The target is a HAD-IB family hydrolase from Desulfobulbales.

Target sequence: MNLALFDFDGTISNRDSFVLFSRYLNPQKFMLATIALSPRIGGYLCGWYANYRLKEDFLGRLYGGRTRAEVDQKASAFCKDVLPTIVRGPALARIRAHQEEGDTVVVVSATPRLVLEPWCRTMGLDIIATELEVDEQLRLTGKIHGLNCWGEEKVVRISARFDLKSYDQISAYGDSKGDLPMLRLAGSGRSHFKPFRQQ

Starting nanobody binder, numbered sequentially along its chain: EVQLVESGGGLVQPGGSLRLSCAASDYLRGALYMGWYRQAPGKGREFVAAIFLGGLLVYADSVKGRFTISRDNSKNTVYLQMNSLRAEDTAVYYCAAQRSLNDPDTYWGQGTQVTVSS

The two are predicted to dock like this:
């Protein structure tokens, strides 16, 4: 029995699902959030402003105060109508090949779980992703719960969920610097960097 | 790997015009942010103009009214139309992109030289 680990954005998809969903959720508030954050983007590009701090500011402006149920409904619609249009055919074929071999297939993403989870459920995939904080009234606070699922945190989260030694082989698929720690989990010849581009 | 390719630079007289292009790879299609920065010799990189997903346009005060940023989504290309050029606009112009808030990396092109001289 093998384990197959897939980054989503840029690997399975040809576009960023978090940005697309954020716009889908409320295009007007998306525009207002980008206006409000534009001065900070200059600081980020020059290395003066931490990326996850910018991400939480964006989440606060767009997601904060919304009920989890409201956002889940939008995510289900997004996963039905939009997400399939950005999924790469070769990535789907590789996922199905792993499933046909009886492998456990896991999406490991910095995109919030709520965005991708309906699609992963439909496809029969496990998911490890960034978690968003929810308050006692079941509203999103606009903050990340725990750490962003990126870089070494991907390995921490994978290792906490799966007993890696119990698998015969590990395959990993990623396309950015944030995937390098996950890719190092893969066995010889099973680490795939940028595998589905231009397909 | 090359993600952004600038073109359209050159030598131009004061008051003249140039149009810069920045072709982006498919990886950067639908990016949150695409923009232009410039760097004169011995100086730091300075913001020029940007276009955000959703159509918001932002300009540095020094170029407002003279430069126009635009995007052709079908070609995945961003343009900078530079009019009324001045000697102070002489620099290497870089295209930059931020793919999303999930990706902490900023992608930079190799730059294109703009020289404004009589």
């Amino acid at each position: 029995m093998n384990l197959a680990l897939f980054d989503f954005d840029g690997t399975i998809s040809n576009r960023d699902s978090f940005v697309l969903f954020s716009r889908y959720l409320n295009p007007q508030k998306f525009m207002l959030a980008t206006i409000a954050l534009s001065p900070r983007i200059g600081g980020y590009l020059c290395g003066w402003y931490a990326n996850y701090r910018l991400k939480e500011d964006f989440l606060g402006r767009l997601y904060g105060g919304r009920t989890r149920a409201e956002v889940d409904q939008k995510a289900s619609a997004f996963c039905k109508d939009v997400l399939p249009t950005i999924v790469r055919g070769p990535a789907l074929a590789r996922i199905r090949a792993h499933q046909e071999e009886g492998d456990t297939v896991v999406v490991v993403s910095a995109t919030p779980r709520l965005v991708l989870e309906p699609w992963c459920r439909t496809m029969g995939l496990d998911i490890i992703a960034t978690e968003l904080e929810v308050d006692e009234q079941l509203r999103l606070t606009g903050k990340i719960h725990g750490l962003n699922c990126w870089g070494e945190e991907k390995v921490v989260r994978i290792s906490a969920r799966f007993d890696l030694k119990s698998y015969d082989q590990i395959s990993a698929y990623g396309d950015s610097k944030g995937d390098l720690p996950m890719l190092r989990l893969a066995g010889s010849g099973r680490s795939h960097f940028k595998p589905f581009r231009q397909q | 790997e090359v993600q952004l390719v600038e073109s359209g630079g050159g030598l131009v007289q004061p008051g003249g015009s140039l149009r810069l292009s920045c072709a982006a790879s498919d990886y950067l299609r639908g990016a949150l942010y695409m923009g232009w920065y410039r760097q004169a010799p011995g100086k730091g990189r300075e913001f020029v103009a940007a276009i955000f997903l959703g159509g918001l346009l932002v300009y540095a005060d020094s170029v407002k009214g003279r430069f126009t940023i635009s995007r052709d989504n079908s070609k995945n290309t961003v343009y900078l139309q530079m009019n009324s050029l001045r000697a102070e606009d002489t620099a290497v112009y870089y295209c930059a992109a931020q793919r999303s808030l999930n990706d902490p990396d900023t992608y930079w092109g190799q730059g294109t030289q703009v020289t404004v001289s009589s």

Structures and outcomes alike are computed, so every comparison rests on prediction rather than measurement.

What does G54→L, in the binder's CDR2 loop, do?

Result: Predicted affinity stays about level, and the starting design is kept. Glycine only grazes target R23 and M31, whereas leucine rests against both and F30. The added contact brings no clear benefit here.

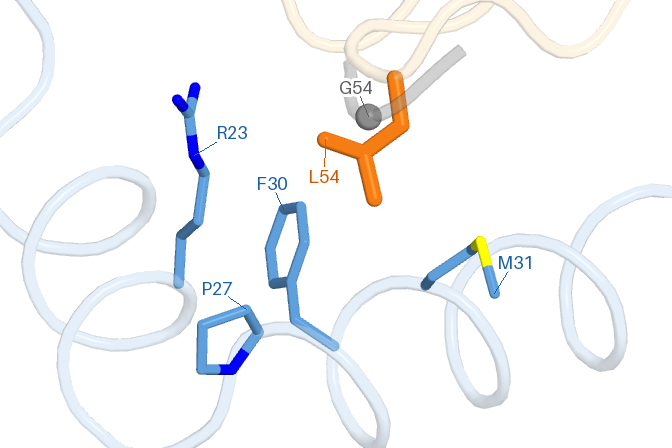
G54→L near target R23, P27, F30 and M31, with the old side chain gray, the new one orange and target residues blue. Throughout, dashed lines are the polar contacts of just the one model drawn; the text follows the consensus of the predictions, so the two can differ.

What happens with D105→E in CDR3?

Result: Predicted affinity rises, making this the best design so far. Aspartate hardly reaches target Y44 and K177. Glutamate, one carbon longer, lies against K177 and forms a salt bridge with it, so the extra reach probably helps.

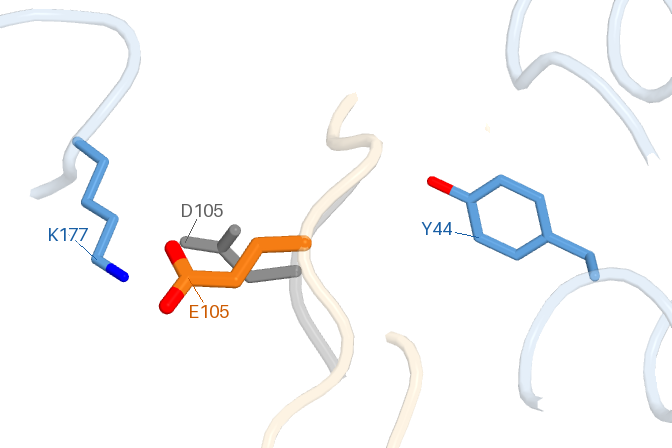
D105→E beside target Y44 and K177.

How does R29→P in CDR1 fare?

Result: Computed binding goes up, and proline is carried forward. Arginine presses against target R15, putting two positive charges together, while proline just brushes target N14. Relief of repulsion may contribute, as may the new salt bridges from binder D26 to target K194 and R197.

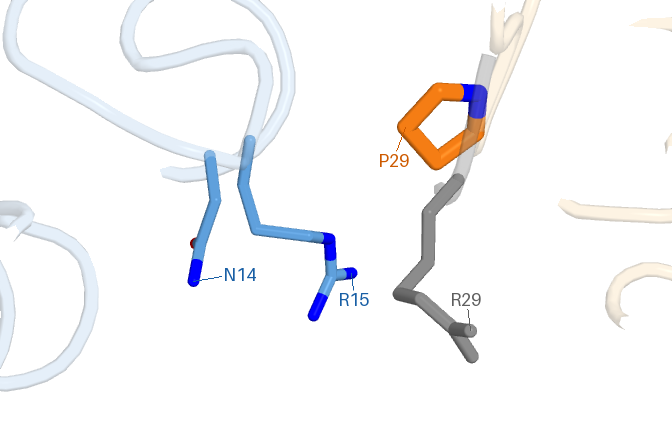
R29→P beside target N14 and R15.

What does G54→L do with binder E105 and P29 in place?

Result: The variant scores above the best design so far and replaces it. Where glycine skims target R23 and F30, leucine meets R23, F30, M31 and T34. Covering this largely nonpolar helical surface plausibly helps, but the earlier tie suggests that the benefit depends on the rest of the binder.

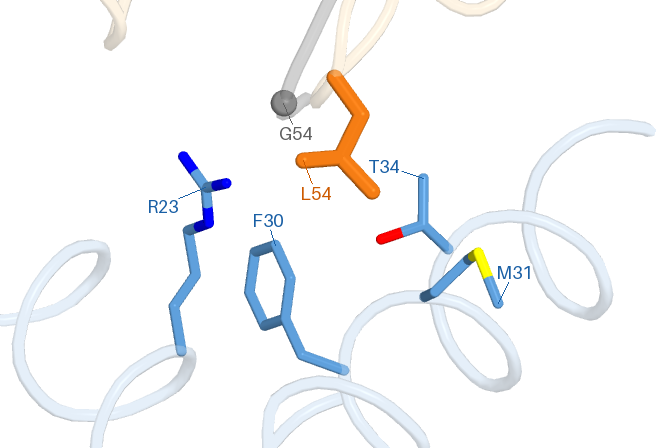
G54→L among target R23, F30, M31 and T34.

What if that binder position becomes serine, L54→S?

Result: Predicted affinity falls sharply, so leucine stays. Serine still touches target F30, M31 and T34 and adds a hydrogen bond to T34, but loses R23. A small polar group seems a poor exchange for leucine's hydrophobic bulk.

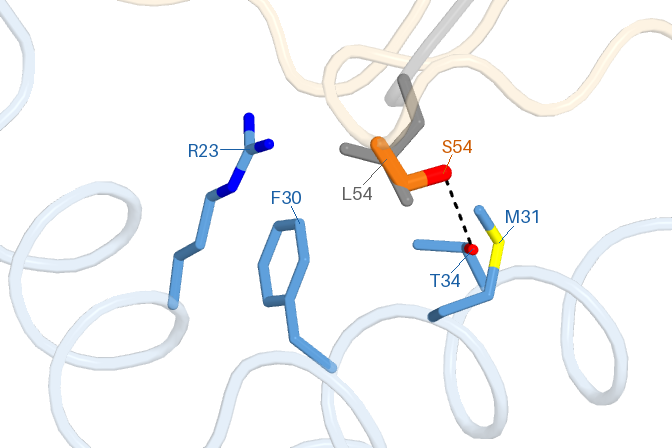
L54→S among target R23, F30, M31 and T34.

How does P104→R in CDR3 compare?

Result: It scores far below the best design so far and is dropped. Proline sits against target N51 and W150, while arginine retains only W150. Proline's ring may also hold the loop in a useful shape.

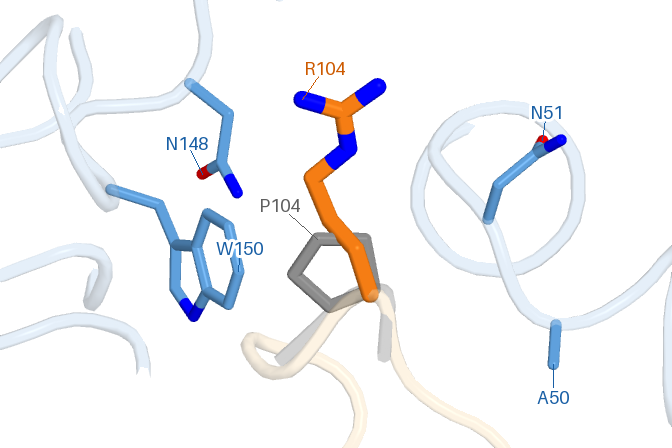
P104→R with target A50, N51, N148 and W150.

What follows from S100→I in the same loop?

Result: Computed binding goes down steeply, and serine is retained. Serine lightly touches target D16, but the variant has no reliably predicted placement, so its contacts cannot be read. A bulky hydrophobic group may fit poorly beside that acidic residue.

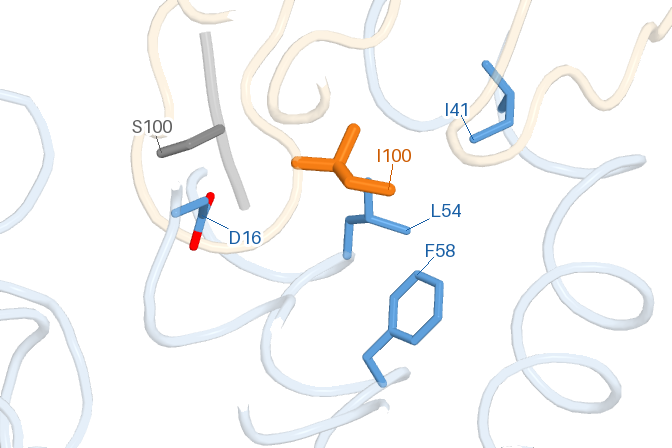
S100→I, laid onto the earlier design's pose, with target D16, I41, L54 and F58.

What about Y33→A in CDR1 together with S100→T in CDR3?

Result: Predicted affinity is essentially unchanged, and neither substitution is kept. Alanine contacts target I41 and L45 as tyrosine does, and threonine sits more fully against target D16 than serine. Both may be tolerated, or their effects may cancel.

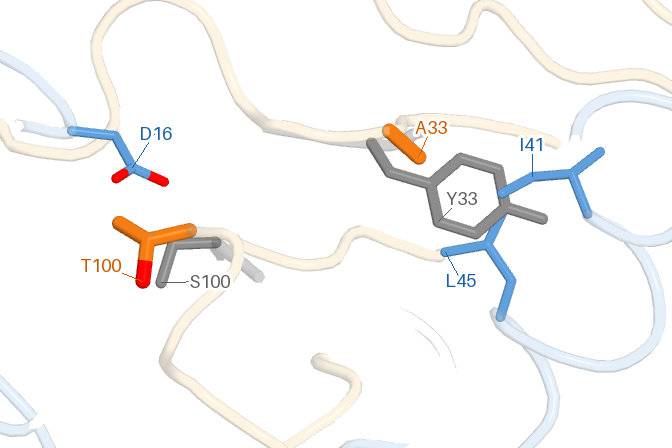
Y33→A and S100→T with target D16, I41 and L45.

How do Y27→F and Y33→G, both in CDR1, perform together?

Result: Predicted affinity falls, and both tyrosines stay. Neither ring at binder position 27 has a lasting target contact here. Glycine at 33 gives up target I41 and scarcely reaches L45. That lost hydrophobic contact could matter, though the pair does not isolate it.

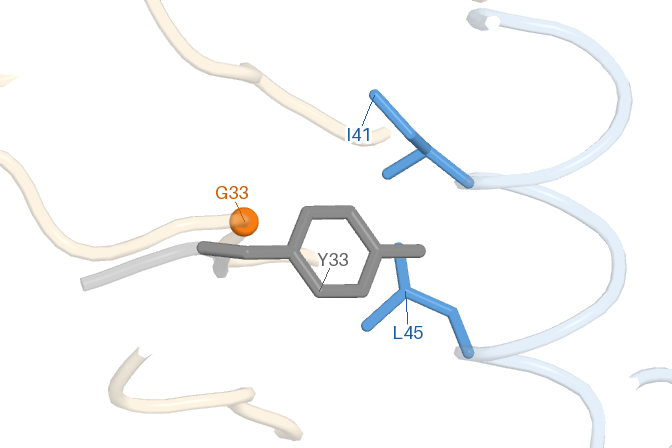
Y33→G beside target I41 and L45.

What is the effect of P29→Y in CDR1?

Result: The variant scores far below the best design so far, which keeps proline. Tyrosine lies against target R15, where proline only skirts N14 and R15. Yet contacts disappear elsewhere, including binder L28 with target G10, hinting that loop shape matters more than this added contact.

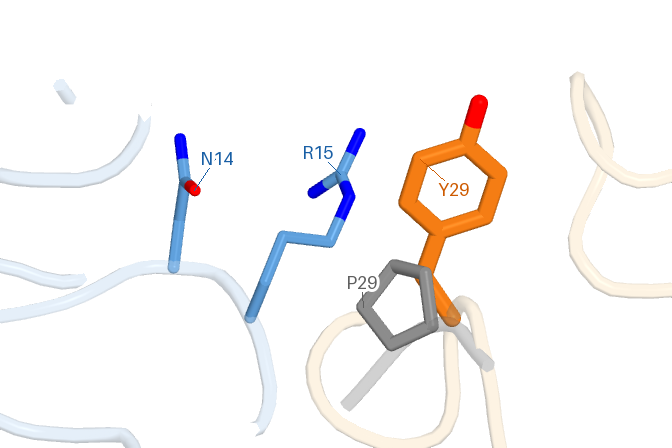
P29→Y beside target N14 and R15.

Where does N102→D in CDR3 lead?

Result: Predicted affinity falls, so asparagine is kept. Asparagine hydrogen-bonds to target K55 and T111 and touches A110. Aspartate preserves the T111 and A110 contacts, adds F18 and forms a salt bridge with K55, but also brings a negative charge close to target D9 and D16. Repulsion from these two acids probably outweighs the salt bridge.

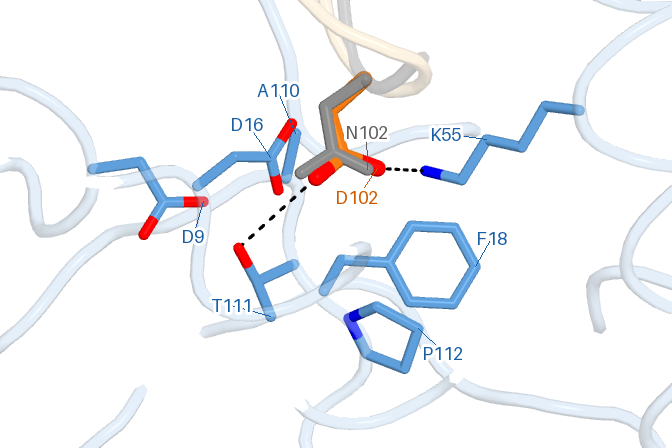
N102→D among target D9, D16, F18, K55, A110, T111 and P112.

What comes of P29→Q in CDR1?

Result: Computed binding goes down a long way, and proline remains. Its faint contacts with target N14 and R15 vanish, and glutamine finds no consistent partner. The binder shifts and its D26 loses salt bridges to target K194 and R197, so the cost may be indirect.

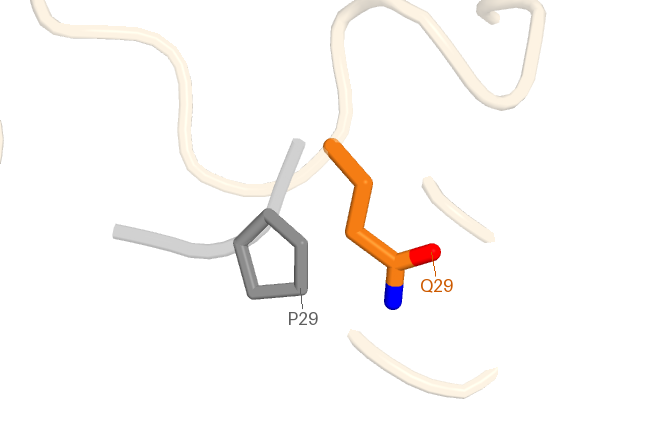
P29→Q, with the old binder laid onto the new pose and no target residue near enough to draw.

How do P29→I in CDR1 and N102→M in CDR3 fare as a pair?

Result: Predicted affinity rises, and both are carried forward. Isoleucine settles against target R15, which proline hardly reaches. Methionine gives up asparagine's hydrogen bonds to target K55 and T111 and lies among F18, K55, A110, P112 and T130, while the backbone hydrogen bond to N148 survives. This pocket may welcome a larger nonpolar group, but the binder also moves on the target, and neither substitution can take the credit alone.

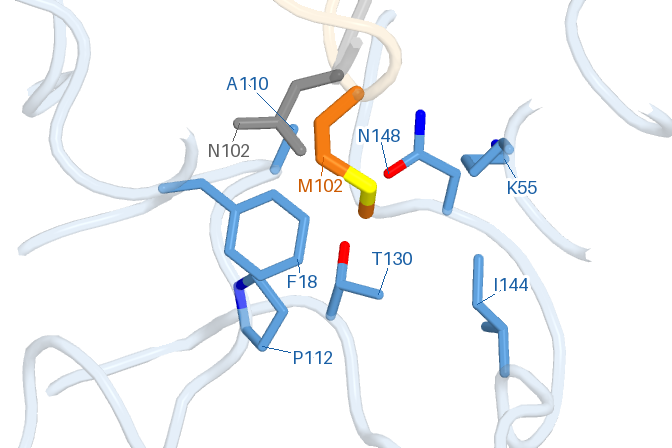
N102→M among target F18, K55, A110, P112, T130, I144 and N148.

What does L54→I in CDR2 do?

Result: This variant scores far below the best design so far, and leucine stays. Leucine now touches target F30 and M31, and isoleucine touches both plus T34, so the local contacts do not explain the drop. Branching nearer the backbone may disturb the loop, since binder L53 loses target V19 and binder L56 loses target S38.

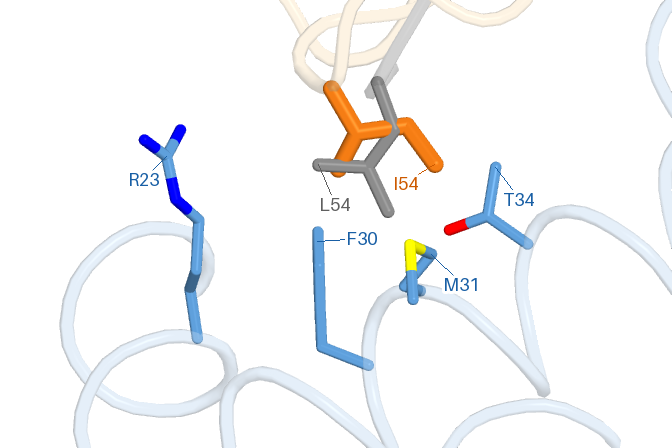
L54→I among target R23, F30, M31 and T34.

What happens with L53→G, one position earlier in CDR2?

Result: Computed binding goes down, and the substitution is discarded. Leucine rests on target V19 and F30, whereas glycine only grazes F30 and T34, and the binder changes position. Removing the side chain probably takes away a hydrophobic anchor.

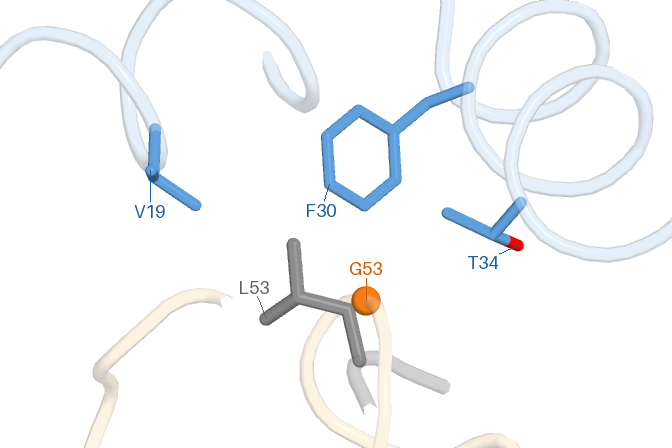
L53→G beside target V19, F30 and T34.

How does M102→F in CDR3 compare?

Result: Computed binding goes up, giving a new best design so far. Phenylalanine keeps methionine's contacts with target F18, K55, A110, P112 and T130, along with the backbone hydrogen bond to N148, and also reaches L59. The larger, more rigid aromatic side chain appears to fill the pocket more completely.

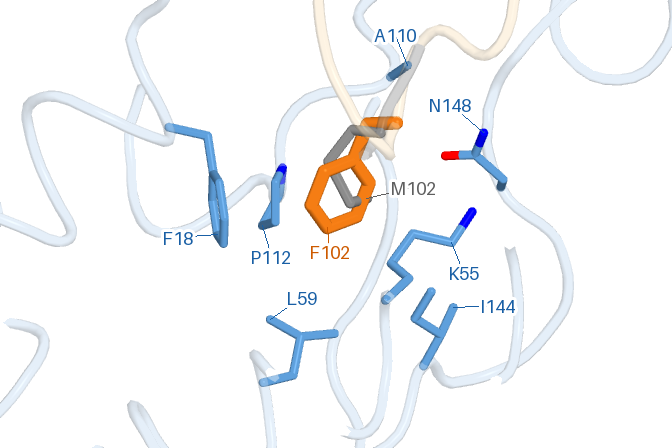
M102→F among target F18, K55, L59, A110, P112, I144 and N148.

What is the effect of L56→I in CDR2?

Result: Predicted affinity holds roughly steady, so leucine is retained. Leucine touches target T34, S38 and I41, and isoleucine only T34. The lost contacts seem to count for little, and the same swap that is costly at binder position 54 is tolerated here.

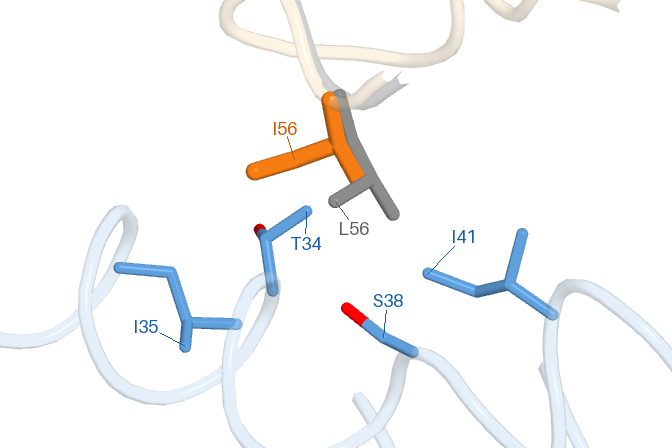
L56→I beside target T34, I35, S38 and I41.

The best design overall is the M102→F variant. Relative to the starting binder it carries R29→I, G54→L, N102→F and D105→E, and its predicted affinity is far higher.

Final sequence: EVQLVESGGGLVQPGGSLRLSCAASDYLIGALYMGWYRQAPGKGREFVAAIFLLGLLVYADSVKGRFTISRDNSKNTVYLQMNSLRAEDTAVYYCAAQRSLFDPETYWGQGTQVTVSS

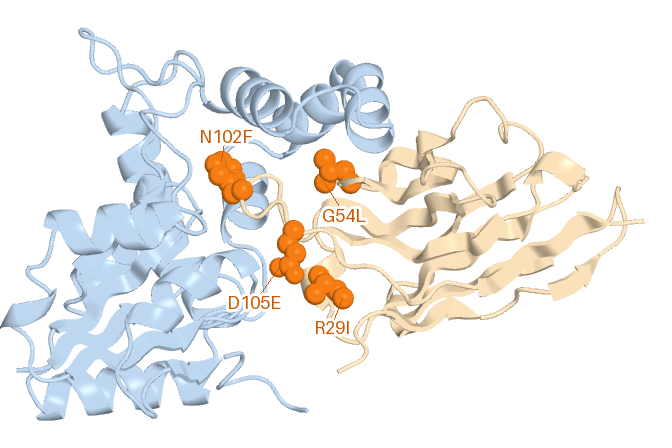
The whole final complex, with the target pale blue, the binder pale orange and the side chains that differ from the start as orange spheres.

Against this target, the predictions favor a large hydrophobic side chain at binder position 102, with phenylalanine the best of those tried, in the pocket lined by target F18, L59, A110 and P112. Nearby in CDR3 they favor proline at 104 against target W150, glutamate at 105 to reach target K177, and a small polar residue at 100 near target D16.

In CDR2 they favor leucines at 53 and 54, covering target V19, F30 and M31, while position 56 accepts leucine or isoleucine. In CDR1, position 33 seems to need a side chain that reaches target L45. At 29, proline scores above arginine, and isoleucine is supported only in combination with a change at 102.

The predictions disfavor like charges facing each other, as with binder R29 beside target R15 or binder D102 near target D9 and D16. They also count against tyrosine or glutamine at binder position 29, glycine at 53, serine or isoleucine at 54, isoleucine at 100 and arginine at 104.